Tuning a helical minibinder against a Desulfurella hydrolase

The starting design is a 79-residue minibinder that lays two helices against a putative 2-hydroxy-6-oxo-6-phenylhexa-2,4-dienoate hydrolase from Desulfurella.

Target sequence: MYFVEKEEEIAGKKVFYIKQPVGEKDIIFMHGKSYTANDWLKLNDTLIGLYNLKYRFYAFDFPGFGKSKPNDIEPVDFIQAFIEYKKLDNFVLFGASMSGGFALKYAHAHPKQVRAIVAAAPAWIEKEIESFKNLNIPTLLLWGANDNKVNPKIGTRLKEVMPNATLHTFRGLSHPFYFENEVLFDQYFFDFLKSIDEK

Starting design: NKERERELEERKEELLQVLKMIVEKAMEYFEKAQEAADAGDDEAAKYYLRKAILYLEIVLQVLDEIEDVERELERVRRQ

Computed backbone of the complex, before any changes:
């Protein structure tokens, strides 16, 4: 994988992120609780596919993760600070687990800036599901059927509530399904990206 | 203005860094394709060659973006 590493002051503290600067559109990959930005580099075929669709790629370490310094800022507010610092507009958010929840919450608070959402087993949003009924941003919800960390039934509830969401549940896969079977993940992920690019 | 020139110069530097890395990877796959062909492993040689071609196509995309940045830098610097 070919990328640029950056360490910059964002929201008053050092933030590490990786950047793939080639393309015309922006996508941000956000790590889960047990990961950092560098873990996304395991999805080598996915990241190469983003070149083919002309997506620039960003992945940051949330405050207190990896190489980013701790910061008292709320995660959704940190996402906004990163967006403002990089001067991004009309971008795709991809979030997994905790950051899948943050992606939905961020888009709910800042709907005009988000082109689309891919949420992999979004966590910590069960009490807020009904609030997403007004979230019209195109959304792809993905789950492993055997996920024992975030109940797949939350995906069904989200799809029922959200007016522009699609849901796919991967039979035989678990919580980190994108790492378990990248080929299957890529099929749904890139079909979705192509569909929003055609609109 | 000087802010736009600085932004374009930073983008050019980043594109050149990515270009170097992608060219190196393309060359690695060409070498692997040659080694596999020399060993008589036609399936591996084809696999490595297809990978090299993919990276070369990305090289061309990066070169187009560098050319665009260079043209815009020329316009900004003339003002």
């Amino acid at each position: 994988m070919y990328f640029v590493e950056k360490e910059e002051e964002i929201a008053g503290k050092k933030v590490f992120y990786i950047k793939q600067p080639v393309g015309e559109k922006d996508i941000i990959f956000m790590h889960g609780k047990s990961y950092t930005a560098n873990d996304w580099l395991k999805l080598n075929d996915t990241l190469i596919g983003l070149y083919n669709l002309k997506y620039r790629f960003y992945a940051f370490d949330f405050p207190g993760f990896g190489k980013s310094k701790p910061n008292d800022i709320e995660p959704v507010d940190f996402i906004q600070a990163f967006i403002e610092y990089k001067k991004l507009d009309n971008f795709v958010l991809f979030g997994a687990s905790m950051s899948g929840g943050f992606a939905l919450k961020y888009a709910h608070a800042h709907p005009k800036q988000v082109r689309a959402i891919v949420a992999a087993a979004p966590a910590w949003i069960e009490k807020e599901i009904e609030s997403f009924k007004n979230l019209n941003i195109p959304t792809l919800l993905l789950w492993g059927a055997n996920d024992n960390k975030v109940n797949p039934k939350i995906g069904t509830r989200l799809k029922e509530v959200m007016p522009n969401a699609t849901l796919h549940t991967f039979r035989g896969l678990s919580h980190p399904f994108y790492f378990e079977n990248e080929v299957l993940f890529d099929q749904y992920f890139f079909d979705f990206l192509k569909s929003i690019d055609e609109k | 203005n000087k802010e736009r020139e600085r932004e374009l110069e930073e983008r050019k530097e980043e594109l050149l860094q990515v270009l170097k890395m992608i060219v190196e990877k393309a060359m690695e796959y060409f070498e692997k394709a040659q080694e596999a062909a020399d060993a008589g492993d036609d399936e591996a040689a084809k696999y490595y060659l297809r990978k090299a071609i993919l990276y070369l196509e990305i090289v061309l995309q990066v070169l187009d973006e560098i050319e665009d940045v260079e043209r815009e830098l020329e316009r900004v610097r003339r003002q």

On binder helix 1, E7, E10 and E14 form salt bridges with target lysines, while M21 and I22 meet target Y2. Helix 2 runs across target D45, I48, Y51 and the V22–G23 loop. All structures and outcomes here are computed predictions, and binding has not been measured.

Each step mutates the parent sequence, meaning the best design so far.

Step 1. What do E14D, I22L, R50W and L54V do together?

Result: They are expected to enhance affinity, and all four enter the parent sequence. The shorter D14 keeps the salt bridges to target K6 and K19, L22 stays against target Y2, and binder Q17 now reaches target V4. V54 only grazes target I48, and W50 has no lasting partner. No single mutation can be credited.

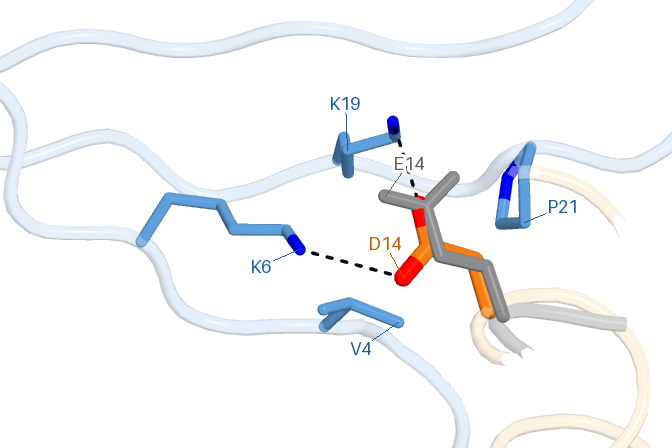
E14D beside target V4, K6, K19 and P21, with the old side chain gray, the new one orange and target residues blue. Here and below, any dashes link polar atoms that lie close in one sampled model; a bond that most other predictions lack is treated as absent in the text.

Step 2. How does the design fare with E10G and I58P?

Result: It is strongly disfavored by the calculation. Binder E10 pairs with target K6 and I58 rests on target I48 and Y51, but the variant cannot be placed reliably. Glycine and proline both tend to destabilize helices, a likely cause.

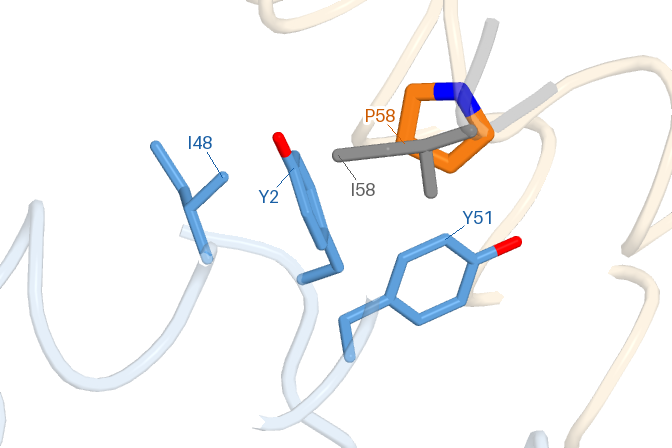
I58P near target Y2, I48 and Y51.

Step 3. What follows from R11Y, L15I, Q61W and E65F?

Result: Predicted affinity is about the same, so the parent sequence stays. W61 spreads onto target G23 and K54, and Y11 leans on target P21 as I15 leaves it. Hydrogen bonds to the backbone of target Y51 and G23 disappear, perhaps offsetting the added packing.

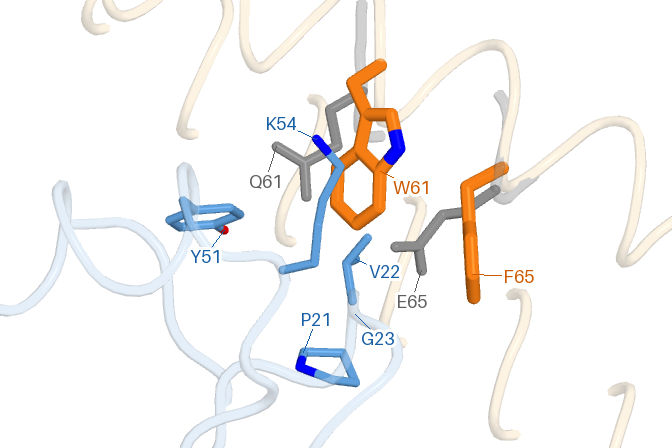
Q61W and E65F with target V22, G23, Y51 and K54.

Step 4. Do D14L and M21Y help or hurt?

Result: The variant is expected to be a much weaker binder, and its position is uncertain. Leucine cannot reproduce the salt bridges from D14 to target K6 and K19, while tyrosine may fit against target Y2 less easily than flexible methionine.

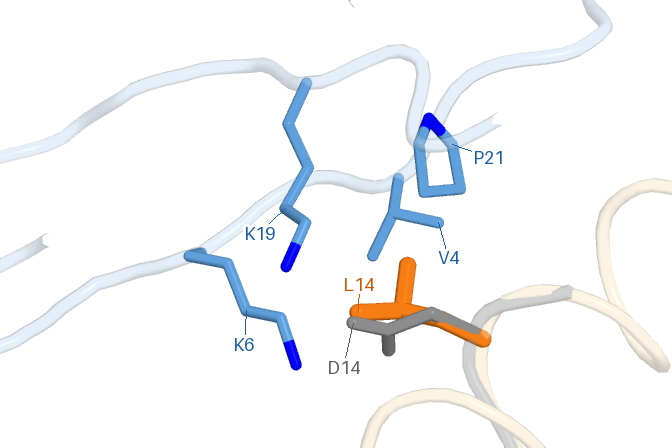
D14L, overlaid on the earlier design's pose, with target V4, K6, K19 and P21.

Step 5. What about L22M with V62N?

Result: The pair underperforms badly in silico, yielding no dependable complex. L22 and V62 make nonpolar contacts with target Y2 and V22, respectively. Polar asparagine is plausibly a poor neighbor for valine, though the methionine may contribute too.

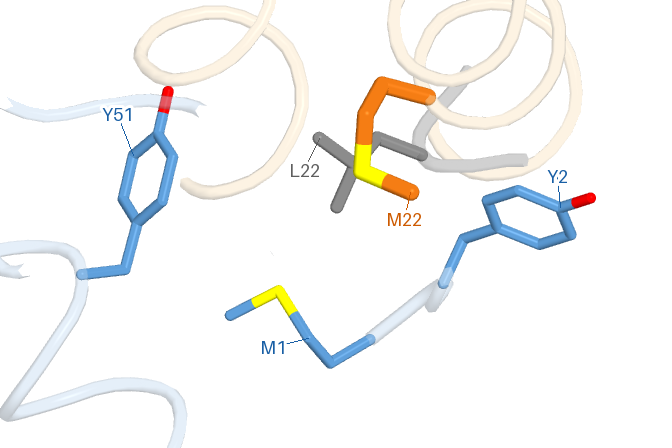
L22M beside target M1, Y2 and Y51.

Step 6. How do M21Q and E72K change things?

Result: This variant is expected to be a stronger binder and becomes the parent sequence. Where methionine simply touches target Y2, Q21 also meets target M1 and hydrogen-bonds to the backbone of Y2 and F3. Binder K51 regains a salt bridge to target D45. K72 has no stable contact, so the glutamine amide is the likelier contributor, although it is not tested alone.

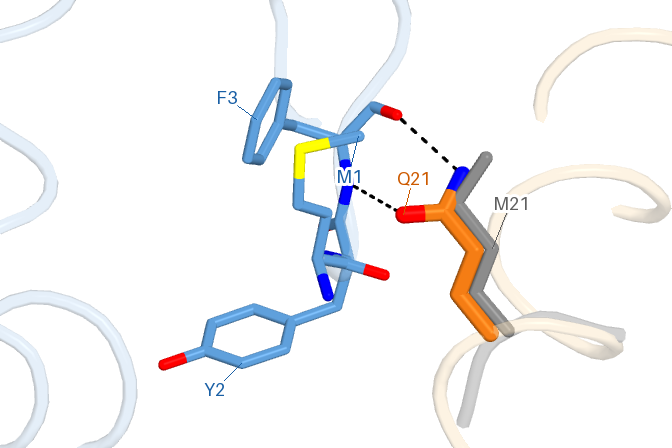
M21Q with target M1, Y2 and F3.

Step 7. Where do E10L, L15A, V18F and E65S lead?

Result: They are expected to reduce affinity sharply, and no clear binding mode emerges. V18 nestles among target Y2, F3 and P21, where phenylalanine may be too bulky. The other mutations remove a charge partner for target K6 and shorten side chains lying on target V22.

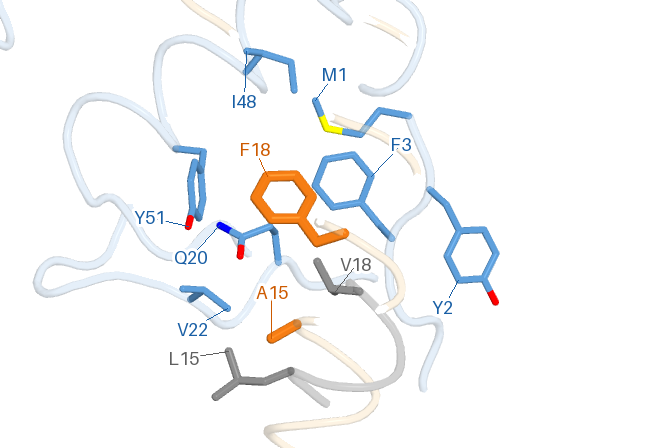
V18F and L15A near target Y2, F3, Q20 and V22.

Step 8. What is the effect of L22E and Q61L?

Result: The design is heavily disfavored by the calculation, with its placement unresolved. L22 lies against the rings of target Y2 and Y51, where burying a charge is probably costly. The share due to Q61L, beside target V22, is unknown.

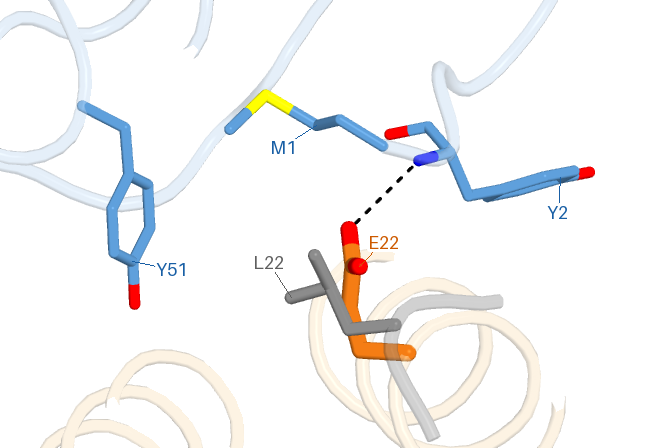
L22E with target M1, Y2 and Y51.

Step 9. How do R11M and E65L compare with the parent sequence?

Result: They underperform by a wide margin in silico. R11 and E65 hydrogen-bond to the backbone of target P21 and G23, which nonpolar side chains cannot do. Without a trustworthy structure of the variant, though, the cause remains open.

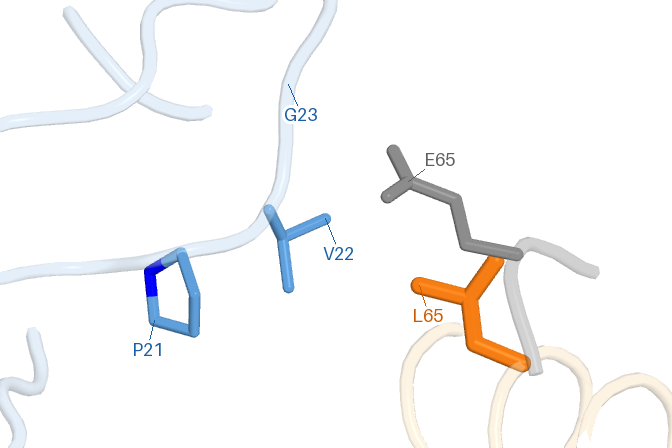
E65L beside target P21, V22 and G23.

Step 10. What happens with Q21F and Q61F?

Result: A far weaker binder is expected, with no settled orientation. F21 lacks the amide that bonds to the backbone of target Y2 and F3. Since position 61, beside target V22, accepts tryptophan in step 3, suspicion falls more on Q21F.

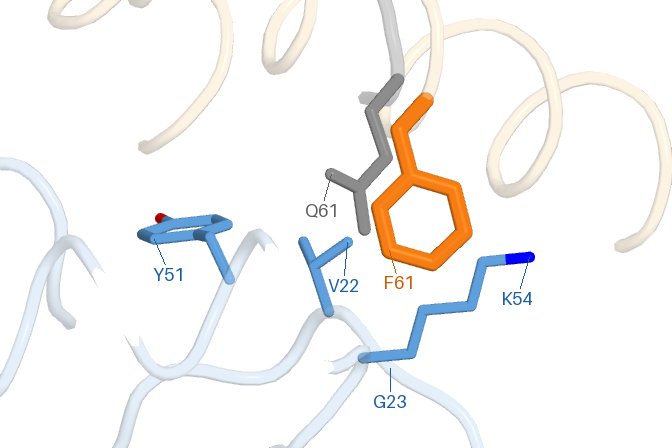
Q61F near target V22, G23, Y51 and K54.

Step 11. What do V62A and E65M bring?

Result: The pair is strongly favored by the calculation and joins the parent sequence. A62 still touches target V22, M65 lies across target V22 and G23, and binder I58 gains target Y2. Hydrogen bonds to the backbone of target Y2, P21 and G23 are lost, suggesting that a closer nonpolar fit can outweigh them.

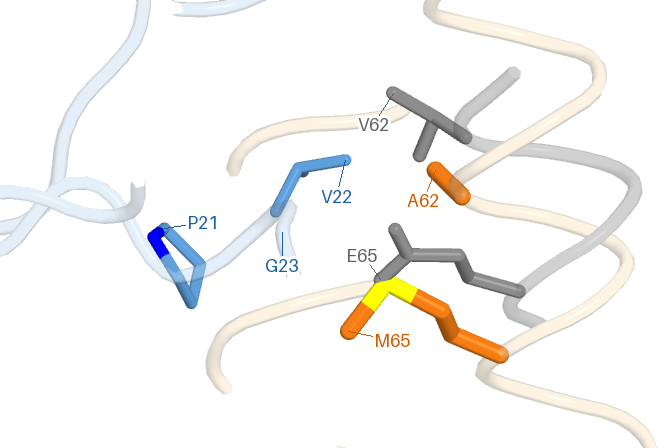
E65M and V62A with target P21, V22 and G23.

Step 12. How do E7D, E10I, K51R and E57A play out?

Result: They are expected to reduce affinity greatly. D7 and R51 preserve their salt bridges, but I10 gives up those to target K6 and K86, and A57 loses target Y51. These losses may outweigh any relief of repulsion between binder E10 and target E8.

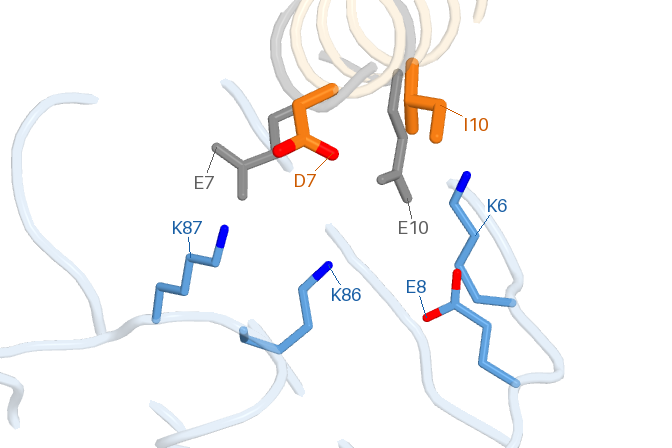
E10I and E7D among target K6, E8, K86 and K87.

Step 13. Does anything change with K51R and Y55F?

Result: The variant underperforms severely in silico. R51 only brushes target D45, losing the salt bridge, and the ring at position 55 trades target I48 for Y2. Even conservative mutations can rearrange contacts.

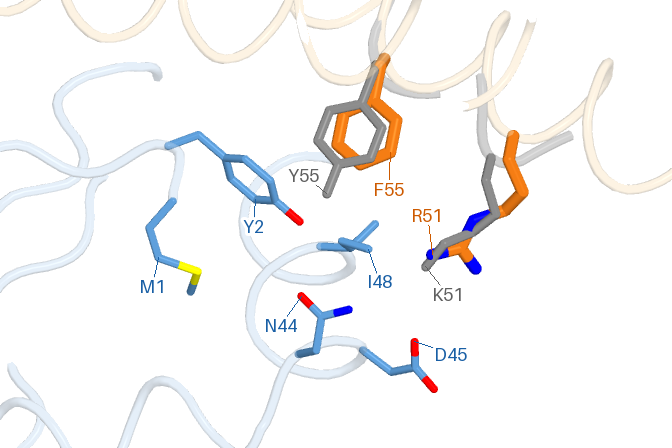
Y55F and K51R near target Y2, D45 and I48.

Step 14. What comes of E3K, E10K, I58F and A62G?

Result: The set is strongly disfavored by the calculation, which finds no convincing arrangement. The charge reversals put lysines where glutamates pair with target K6, K86 and K87, probably causing repulsion. F58 may also crowd target Y2, V22 and Y51, and G62 may loosen the binder's helix.

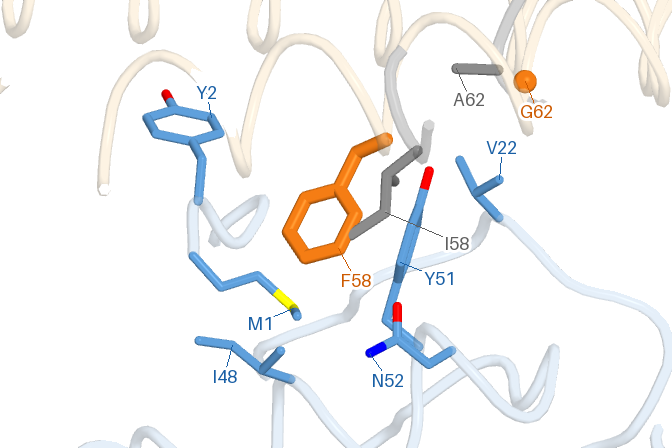
I58F and A62G with target Y2, V22, I48 and Y51.

Step 15. And Q17A together with K51R?

Result: Expected affinity is essentially unchanged, and the parent sequence is kept. A17 retains little contact with target V4, apparently at small cost, while R51 maintains the salt bridge to target D45.

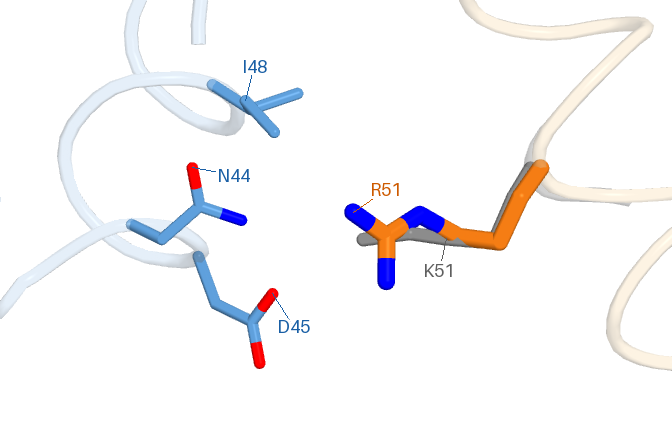
K51R beside target N44, D45 and I48.

Step 16. What if K51R comes with R11L instead?

Result: This is expected to be a much weaker binder. R11 has no persistent contact in the parent sequence, L11 just skims target P21, and R51 loses the bridge to target D45. Arginine is tolerated at position 51 in step 15, which points to R11L or the combination, but the contacts do not show why.

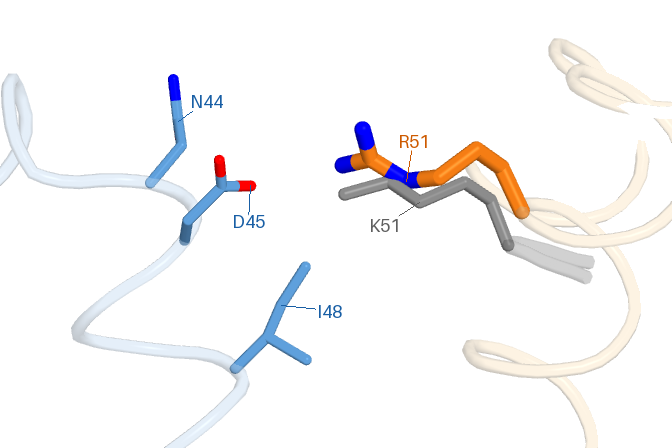
K51R with target N44, D45 and I48.

Step 17. How does the design respond to E10D, Y29N, I58A and L73I?

Result: It underperforms in silico. D10 keeps its charge but seems too short to reach target K6 and K86. A58 holds target Y51 while losing Y2 and V22, and binder E3 parts from target K87. Binder positions 29 and 73 have no regular target contact before or after.

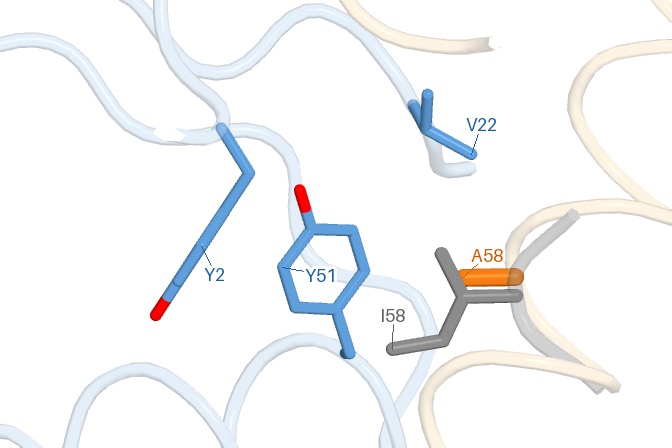
I58A near target Y2, V22 and Y51.

The best design overall comes from step 11 and carries E14D, M21Q, I22L, R50W, L54V, V62A, E65M and E72K. It is expected to be a much stronger binder than the start, with a confidently predicted interface.

Final design: NKERERELEERKEDLLQVLKQLVEKAMEYFEKAQEAADAGDDEAAKYYLWKAIVYLEIVLQALDMIEDVERKLERVRRQ

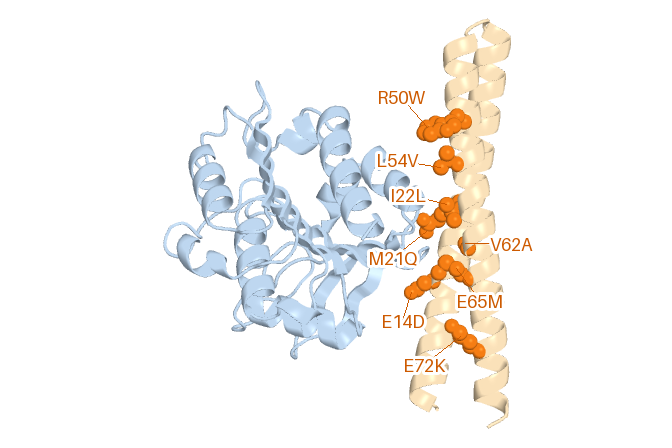
The final complex, with the target pale blue, the binder pale orange and side chains that differ from the start as orange spheres.

The predictions favor an acidic stripe on binder helix 1, with E3, E7, E10 and D14 facing target K6, K19, K86 and K87. Aspartate serves at position 14, whereas position 10 appears to need glutamate's reach. Binder Q21 supplies an amide for the backbone of target F3, and binder K51 a positive charge for target D45.

They also favor a nonpolar center, with binder L15, V18, L22 and I58 covering target Y2, F3, P21, V22 and Y51, and binder Y55 on target I48. A small A62 and a flexible M65 together suit the target's V22–G23 loop.

Because the mutations come in groups, the cautions are inferences. The predictions argue against removing or reversing the acidic charges, placing polar residues at binder positions 22 or 62, putting aromatic rings at 18, 21 or 58, and introducing glycine or proline into the helices.